# Substitutions in an antibody Fv modelled against thioredoxin

Target, bacterial thioredoxin: MAVIEVTDKTFEQEMKEGLVLVDFWAPWCGPCRMQGPILDDLAGELEGSLTVAKLNVDENPEVAGRFGIMSIPTMMVFKDGEAVKTMVGVHRKDQLTDILNPYL

Starting Fv, with the heavy and light chains each numbered sequentially: VH: QVQLVQSGAEVKKPGASVKVSCKASGYTSTFSTTHWVRQAPGQGLEWMGRIVPENGIAKYAPRLQDRVTMTRDTSTSTVYMELSSLRSEDTAVYYCARVDYYEALEEYYWGQGTTVTVSS VL: DVVMTQSPLSLPVTLGQPASISCKSSQSFDEDYILSLINWFQQRPGQSPRRLIYEASKRDSGVPDRFSGSGSGTDFTLKISRVEAEDVGVYYCMQDILGVFTFGQGTRLEIK

Predicted starting complex, target first:
């Protein structure tokens, strides 16, 4: 499944069940450009086990504020609606896989 | 490698508006923000807001949001800041500051400043 | 609202001596963000500001190694190991949260 877009309105429903990796990003963010392809690849490889989502922080200030997002890219892992991990800055695929494995 | 050139000094009366331009030249990134920062005589730097030139979306400092508008013209690589309902307290040097976001780093560029004088 | 408080506001220094400028944020930062938020700028008389330090401690391109930044929690420091005549100006800490800037009041460095 491709990376899904989530918003202030859809966030709670999309995090409700399963393992979700959320990418907090913005169009102006150059390093987010590096992170995107990595997440596209990961979403394909872990289809069925992981949902990968992205949230534009310029357009969705409520969720970004709720989770204290202060710089981007920042990623968060949710398991069954609860935040379990926060990763600030660009992460390689092997770093993300290592972080995600305990929850798979 | 990027240069920012701002429009010239302005003298305005209270109640008028001023529109300051900031033109970028050189090798620029499409991943960028342009900020406006002003400095009243003898005072510190005050952030006014920023615009994303690529899509035109802006955020403004809450204290100024009723009076400030930022726009851009992508064909000329120019960003504009317009401040309305001018008061004597708006007398300041107005700077544009551009941040280009590359993979590993951010680059900051500053315009030369535009002096706006509001006097009766 | 986040406030960045600098100390001292006026800093007379003898040439060749060290200088230290403090900056405190009114907002506590998550440890994961602390280094990415804080910048230091120099404004020489009559000139536009210039970034010196980013990510709390990294020198920008072309900045002499006598400038250094450090900090943790809410407390950040800019140090100049040996002040030179060209260092006269006003120094600002600045917090960048998702493209929203908050500047400190500035510290005026002068040669006494």
């Amino acid at each position: 499944m491709a990376v899904i877009e989530v918003t202030d309105k859809t966030f709670e429903q999309e995090m409700k069940e399963g393992l979700v990796l959320v990418d907090f990003w913005a169009p102006w963010c150059g390093p987010c450009r590096m992170q995107g392809p990595i997440l596209d690849d990961l979403a394909g490889e872990l289809e069925g086990s992981l949902t990968v989502a992205k949230l534009n922080v310029d357009e969705n200030p409520e969720v970004a504020g709720r989770f204290g997002i202060m710089s981007i890219p920042t990623m968060m892992v949710f398991k069954d609606g609860e935040a379990v991990k926060t990763m600030v800055g660009v992460h390689r695929k092997d770093q993300l896989t290592d972080i995600l494995n305990p929850y798979l | 490698q990027v240069q920012l050139v701002q429009s010239g000094a302005e003298v305005k009366k209270p109640g008028a508006s001023v529109k300051v331009s900031c033109k970028a030249s050189g090798y620029t990134s499409t991943f960028s923000t342009t900020h406006w920062v002003r400095q009243a005589p003898g005072q510190g730097l005050e952030w006014m807001g920023r615009i994303v030139p690529e899509n035109g979306i802006a955020k403004y400092a809450p204290r100024l949001q009723d009076r400030v508008t930022m726009t851009r013209d992508t064909s000329t690589s120019t960003v504009y800041m317009e401040l309305s309902s001018l008061r004597s307290e708006d007398t300041a040097v107005y700077y544009c500051a551009r941040v280009d976001y590359y993979e590993a780093l951010e680059e900051y560029y500053w315009g030369q400043g535009t002096t706006v004088t509001v006097s009766s | 609202d986040v406030v960045m408080t600098q100390s001292p506001l006026s800093l007379p220094v003898t040439l060749g001596q060290p200088a230290s400028i403090s900056c405190k944020s009114s907002q506590s930062f998550d440890e994961d963000y602390i280094l990415s938020l804080i910048n230091w700028f120099q404004q020489r008389p009559g000139q536009s500001p210039r970034r010196l330090i980013y990510e709390a401690s990294k020198r920008d391109s072309g900045v002499p190694d006598r400038f250094s930044g450090s900090g943790s929690g809410t407390d950040f420091t800019l140090k100049i190991s040996r002040v030179e005549a060209e260092d006269v100006g006003v120094y600002y800490c600045m917090q960048d949260i998702l493209g929203v800037f908050t500047f400190g009041q500035g510290t005026r460095l002068e040669i006494k």

All structures and effects described here come from computational prediction of the interface, not from measurement.

## Heavy-chain loops at the active site and target D58

Round 1 introduces heavy R50->K + N55->Y + E103->Q, and predicted affinity is far lower than for the starting design, which remains the parent. In the parent's CDR-H2, heavy R50 forms a salt bridge with target D58 and heavy N55 grazes target P27, while heavy E103 in CDR-H3 lies against target M34. The variant cannot be placed reliably on the target, so its contacts are unknown.

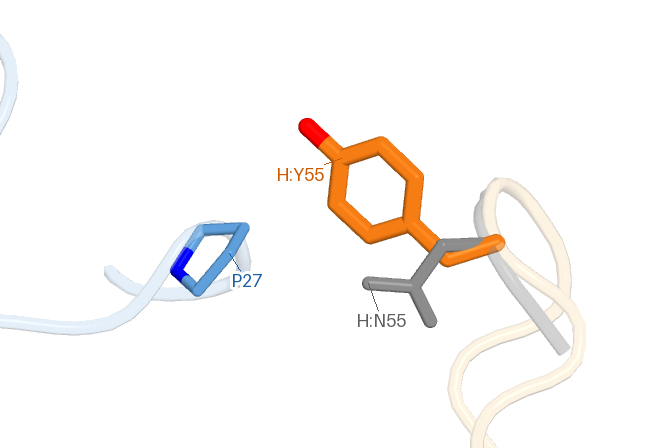
Heavy N55->Y near target P27, overlaid on the parent's pose, with the old side chain gray, the new one orange and the target blue. In every panel, a dashed line is a polar contact in that particular model; a bond that most other predictions lack is treated as absent in the text.

In round 2, heavy R50->K + E103->Q is predicted to be severely damaging. Again no reliable complex emerges, so the loss does not require tyrosine at heavy 55. Lysine keeps the charge of heavy R50 but may not reproduce the reach and geometry of its pairing with target D58, although the two substitutions are not tested apart.

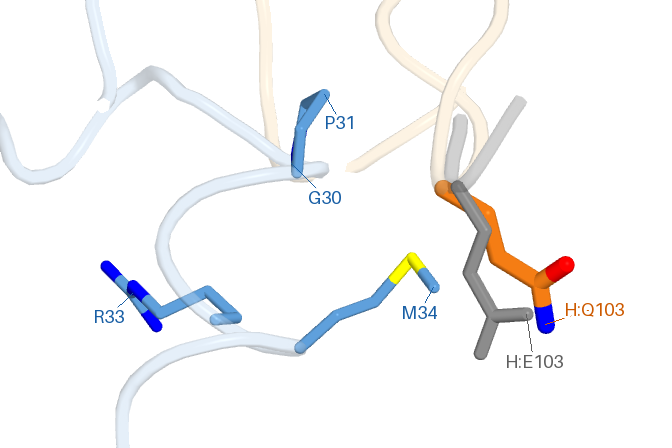
Heavy E103->Q beside target G30, P31, R33 and M34.

Round 3 combines heavy F31->D + L105->G with light D32->E and is expected to give a weaker binder. Heavy F31 in CDR-H1 covers target W28, C29, G30 and R33, whereas aspartate offers only a salt bridge to R33. Heavy 105 has no consistent contact in either form, and light 32 stays peripheral. Heavy Y101 gains target G30, but heavy T33 loses target W28 and light L98 loses target V57 and I69. The new charge pair probably does not repay the lost packing.

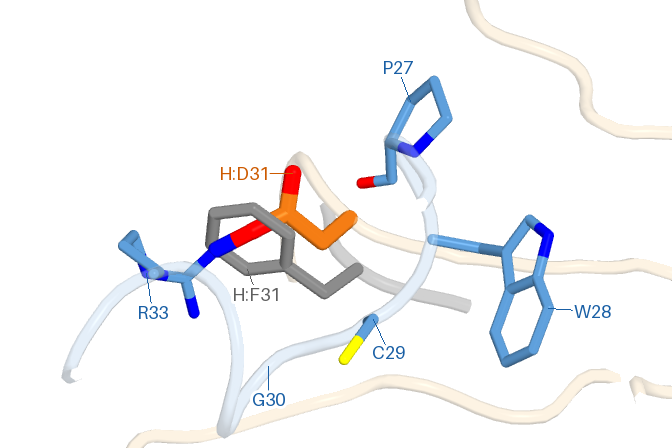
Heavy F31->D with target P27, W28, C29, G30 and R33.

Heavy F31->D + E103->D with light G99->S, in round 4, is predicted to be tolerated, with no clear change, and the parent is kept. Heavy D31 contacts target G30 and forms a salt bridge with target R33, as heavy E54 now does too. Heavy D103 still meets target M34, and light S99 in CDR-L3 rests against target W28, which glycine only brushed. Gains and losses may cancel here.

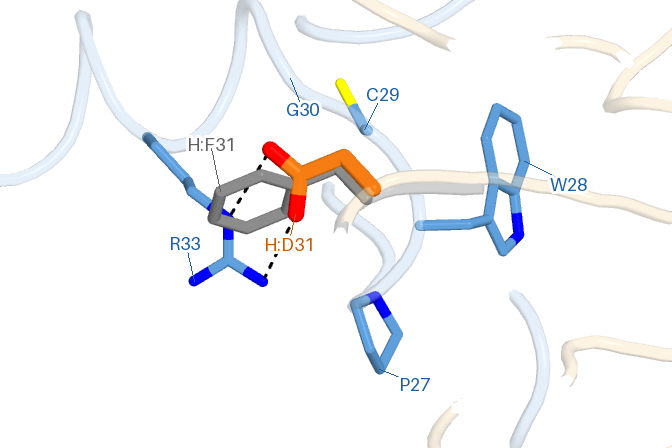
Heavy F31->D alongside target W28, C29, G30 and R33.

Round 5 tests heavy Y101->D alone, which is predicted to destabilize the complex. This CDR-H3 tyrosine lies against target W28, while aspartate meets target G30 instead. Neighbouring contacts also disappear: heavy F31 with target G30, heavy T33 with target W28, and heavy E103 with target M34. A small charged group appears to be a poor replacement for a ring beside the tryptophan.

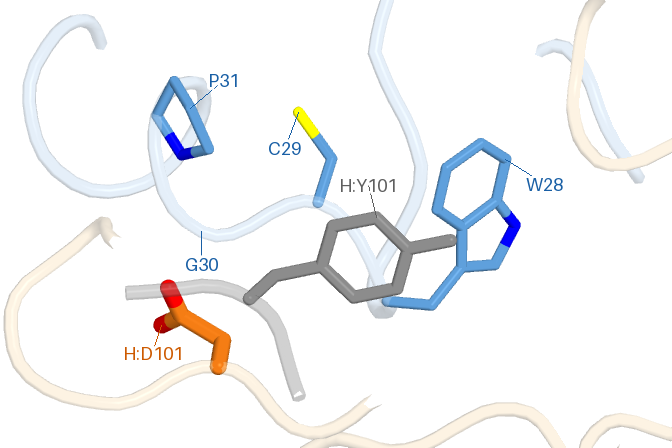
Heavy Y101->D with target W28, C29, G30 and P31.

In round 6, heavy E103->D alone is predicted to be advantageous, and the variant becomes the parent. The shorter side chain leaves target M34 and only skims target P31, while heavy Y101 gains a main-chain hydrogen bond with target G30. Shortening the acid may let CDR-H3 settle against the target backbone. The result also suggests that the other substitutions of round 4 together offset this benefit.

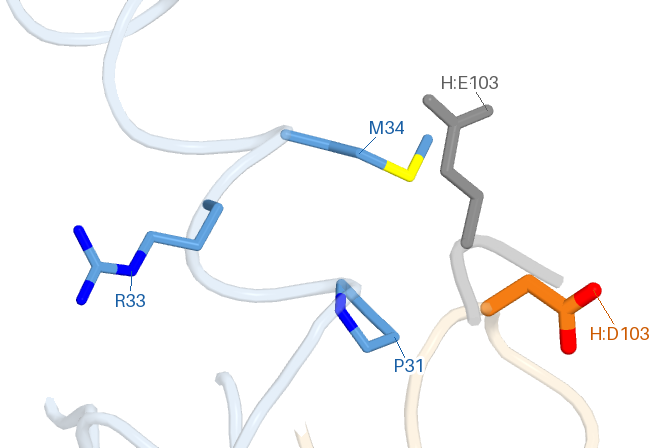
Heavy E103->D with target P31, R33 and M34.

## The light-chain face and the interface rim

Round 7 joins heavy Y101->F to light Y33->F + L37->D, and the variant is expected to be a much weaker binder. No dependable binding orientation is found. In the parent's CDR-L1, light Y33 contacts target I69, M70, S71 and V88 and hydrogen-bonds to target T74, while light L37 touches target M70. Placing a charge beside that methionine is plausibly costly, but removal of either tyrosine hydroxyl could also contribute.

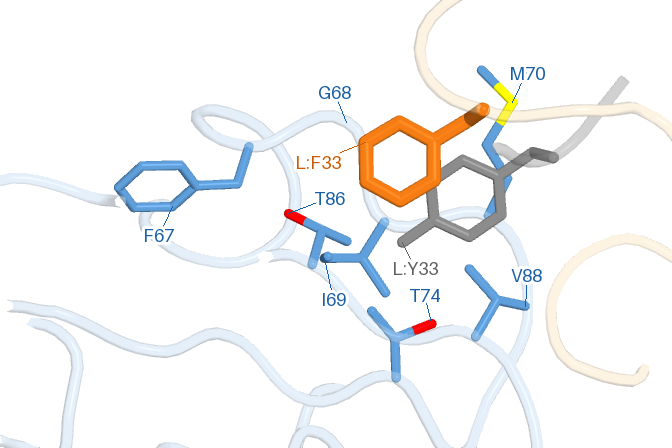
Light Y33->F with target I69, M70, T74, V88 and their neighbours.

With heavy F31->D and light D32->E + Y33->T in round 8, predicted affinity is much lower. The modelled complex is too uncertain to assign new contacts. Light D32 is marginal in the parent, so the likelier cause is the simultaneous removal of aromatic rings from the patches around target W28 and M70.

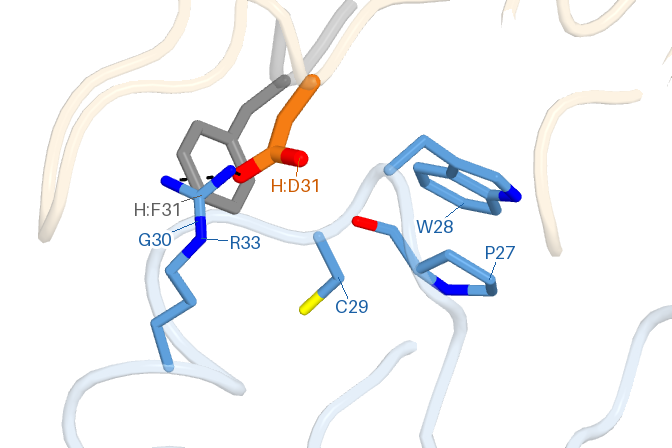
Heavy F31->D next to target P27 through G30 and R33.

Round 9 brings heavy Y102->T and light D30->P + G99->S, a set that is predicted to stabilize the complex and is carried forward. Light P30 reaches target M70 and light S99 reaches target W28, where neither predecessor made a consistent contact. Heavy 102 remains at the fringe of target G30 and P31. The added packing may explain the gain, and proline could also stiffen CDR-L1, but no substitution can be credited individually.

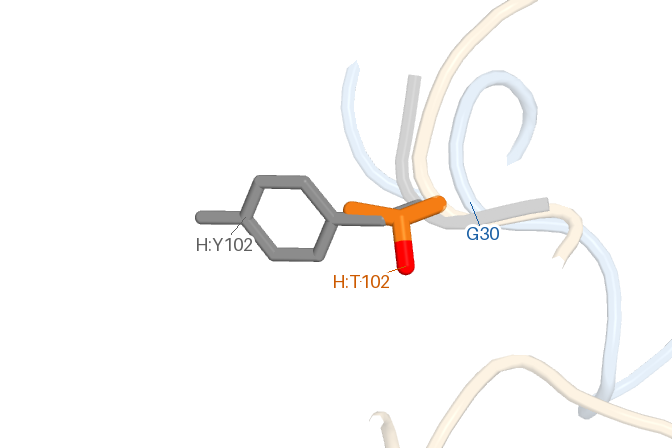
Heavy Y102->T near target G30.

In round 10, heavy I57->K with light L35->K is expected to give a stronger binder, and both enter the parent. In CDR-H2, heavy I57 scarcely reaches target E59, whereas lysine forms a salt bridge with it. Light 35 makes no lasting contact before or after. Light Q27 gains target M70, and light Y33 loses its hydrogen bond to target T74. Better charge matching at target D58 and E59 is a reasonable explanation, though light K35 may contribute indirectly.

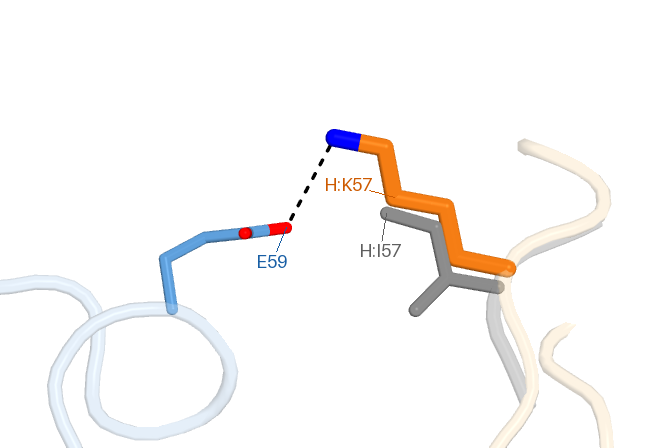
Heavy I57->K beside target E59.

Light L37->Y, the sole substitution of round 11, is predicted to be damaging. Tyrosine keeps the contact with target M70 and adds packing and a hydrogen bond at target S71. However, light Y33 loses target S71 and light Q27 loses target M70. The larger ring seems to make its contacts at its neighbours' expense, and leucine is retained.

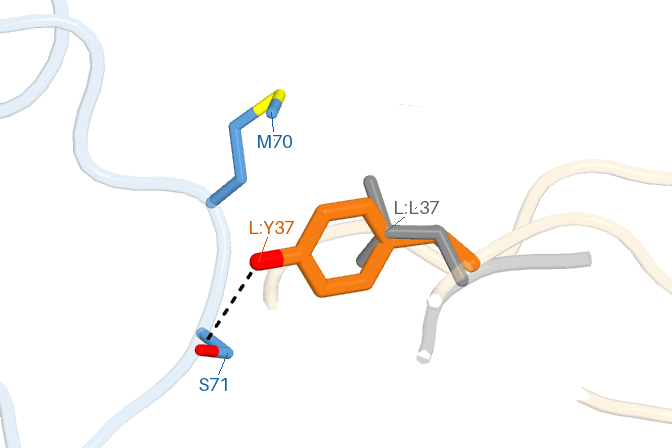
Light L37->Y with target M70 and S71.

## Packing around target W28 and M70

Round 12 makes heavy S32->Q + Y101->F and light Y33->F, which together are predicted to destabilize the complex greatly. Heavy 32 loses its faint contact with target W28. Heavy F101 gives up target W28 and the main-chain hydrogen bond, lying instead on target G30, P31 and M34. Light F33 keeps the tyrosine's partners and adds target I69 and T74.

The rearrangement spreads: heavy A104, light S36 and light L98 gain target M34, S71 and W28, respectively, while heavy K59, light Q27 and light L98 lose packing with target D58, M70 and V57. Rounds 7 and 12 share both phenylalanines, which suggests that at least one of the tyrosines matters without showing which.

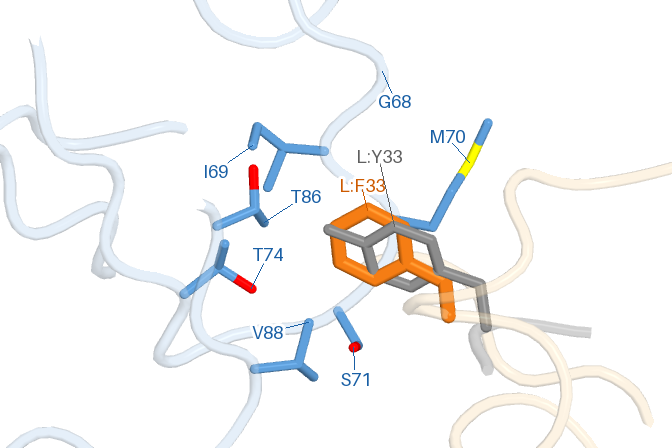
Light Y33->F with target G68 through S71, T74, T86 and V88.

For heavy S32->M with light L98->G in round 13, predicted affinity is far lower. The variant has no trustworthy placement. In the parent, light L98 of CDR-L3 sits among target V57, I69, M70, S71 and I72 and shares a main-chain hydrogen bond with target M70. Glycine removes this hydrophobic anchor and may loosen the loop, although added bulk at heavy 32 could also be harmful.

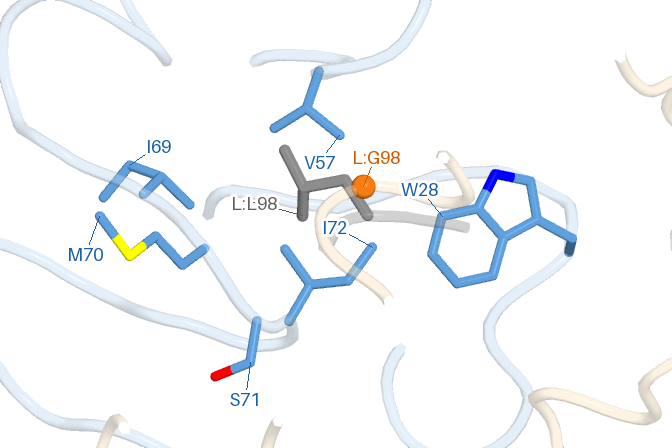
Light L98->G, overlaid on the parent's pose, with target W28, V57 and I69 through I72.

Round 14, heavy F31->D + A104->D with light Y33->T, is expected to yield a weaker binder. Heavy D31 again pairs with target R33 but gives up target W28 and C29, and heavy 104 stays at the edge of target P31. Light T33 keeps none of the tyrosine's contacts, while light Q27 loses target M70 and light L98 loses target I69. As in round 8, small polar side chains appear unable to stand in for the rings.

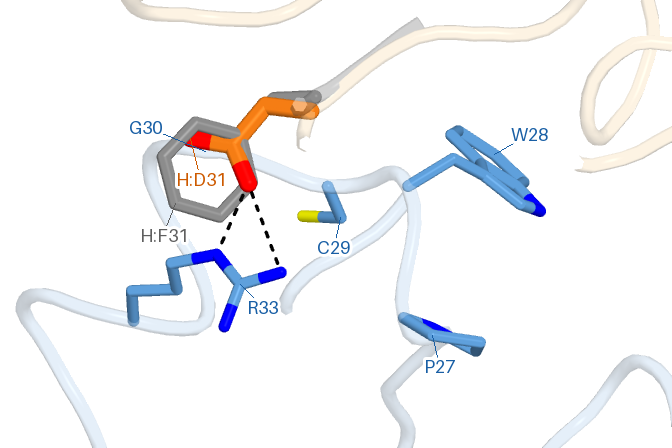
Heavy F31->D shown with target P27, W28, C29, G30 and R33.

Heavy T102->R in round 15 is predicted to be tolerated, with affinity essentially unchanged, and the parent keeps threonine. Both side chains only graze target G30 and P31, consistent with a rim position that accepts different sizes and charges.

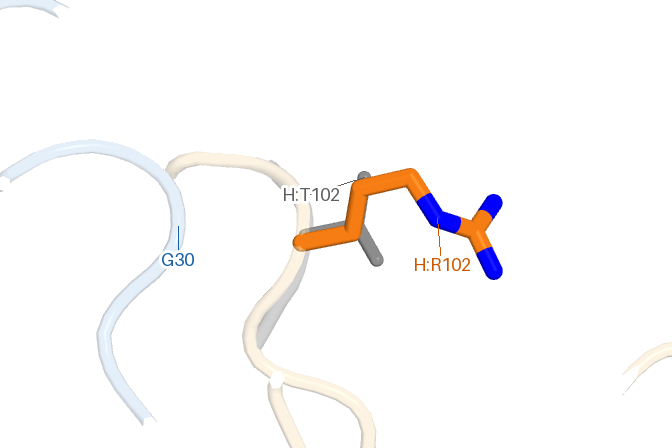
Heavy T102->R near target G30.

In round 16, heavy F31->Y + T33->N is predicted to be damaging. Heavy Y31 preserves the phenylalanine's contacts and adds a hydrogen bond to target R33, and heavy N33 still meets target W28. These local contacts do not explain the decline. It may instead reflect the loss of the main-chain hydrogen bond between heavy Y101 and target G30.

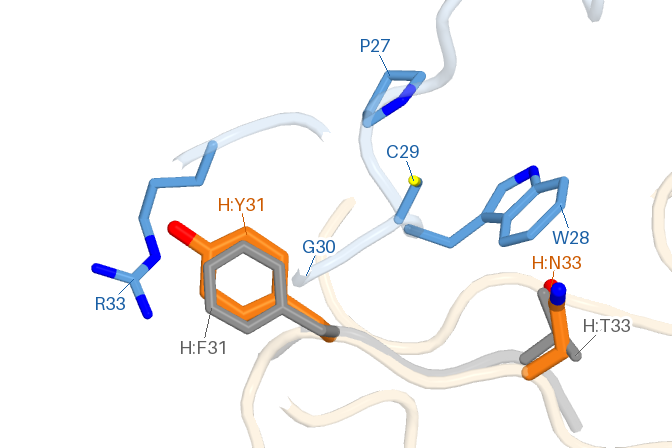
Heavy F31->Y + T33->N with target P27, W28, C29, G30 and R33.

Round 17 combines heavy K57->Y with light Q27->L + L98->V, and a much weaker binder is expected. No credible complex is obtained. Tyrosine cannot keep the salt bridge to target E59, and the shorter, branched valine may fill the site between target V57 and I72 poorly. Light Q27 also borders target M70 in the parent, so any of the substitutions could contribute.

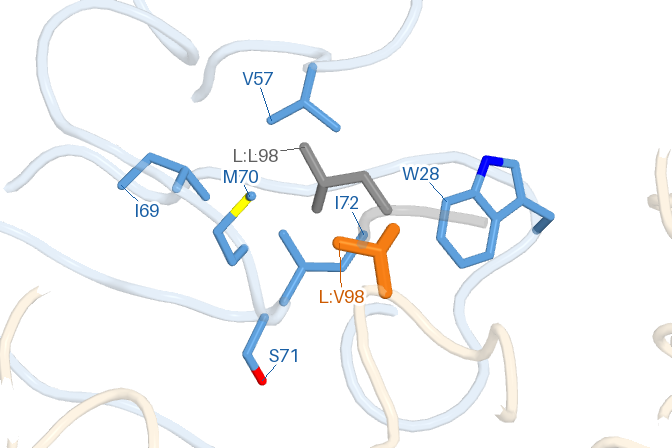
Light L98->V with target W28, V57, I69, M70, S71 and I72.

## The complete interface

The best design is the parent established in round 10. It carries heavy I57->K + Y102->T + E103->D and light D30->P + L35->K + G99->S. Its interface is modelled with confidence, and its predicted affinity is far higher than that of the starting Fv.

Final sequence: VH: QVQLVQSGAEVKKPGASVKVSCKASGYTSTFSTTHWVRQAPGQGLEWMGRIVPENGKAKYAPRLQDRVTMTRDTSTSTVYMELSSLRSEDTAVYYCARVDYTDALEEYYWGQGTTVTVSS VL: DVVMTQSPLSLPVTLGQPASISCKSSQSFPEDYIKSLINWFQQRPGQSPRRLIYEASKRDSGVPDRFSGSGSGTDFTLKISRVEAEDVGVYYCMQDILSVFTFGQGTRLEIK

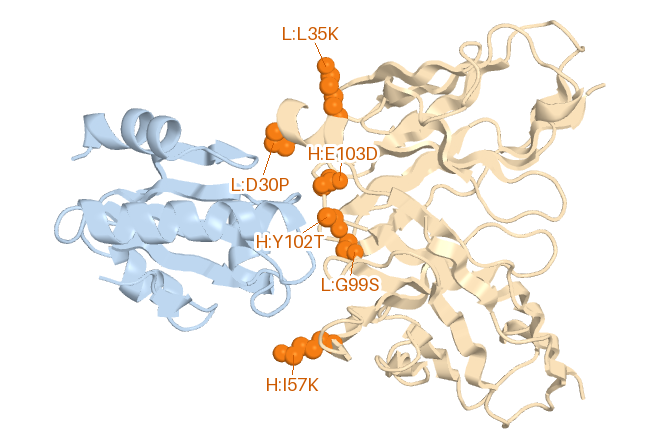
The final complex, with the target pale blue, the Fv pale orange and side chains that differ from the start as orange spheres.

The predictions favor a binder that covers two hydrophobic patches and matches an acidic edge. Around target W28, they favor phenylalanine at heavy 31 and tyrosine at heavy 101, supported by the smaller heavy T33, heavy V52 and light S99. Aspartate at heavy 103 is the only substitution predicted to help on its own, apparently by allowing heavy Y101 to bond with the backbone of target G30.

Around target M70, the preferred arrangement has leucine at light 98, tyrosine at light 33 and leucine at light 37, with light Q27, F29 and I97 completing the enclosure. At target D58 and E59, it has basic side chains: heavy R50 and K57 form the salt bridges, with heavy K59 alongside. Heavy 102 appears to have room to vary. Several of these preferences rest on combined substitutions and are less certain for that reason.

The predictions argue against replacing the interface rings with small polar residues, shortening light L98, placing a ring or an acid at light 37, or changing heavy Y101 and light Y33 together to phenylalanine. They favor a new salt bridge or hydrogen bond when the central packing and the main-chain hydrogen bonds to target G30 and M70 stay in place.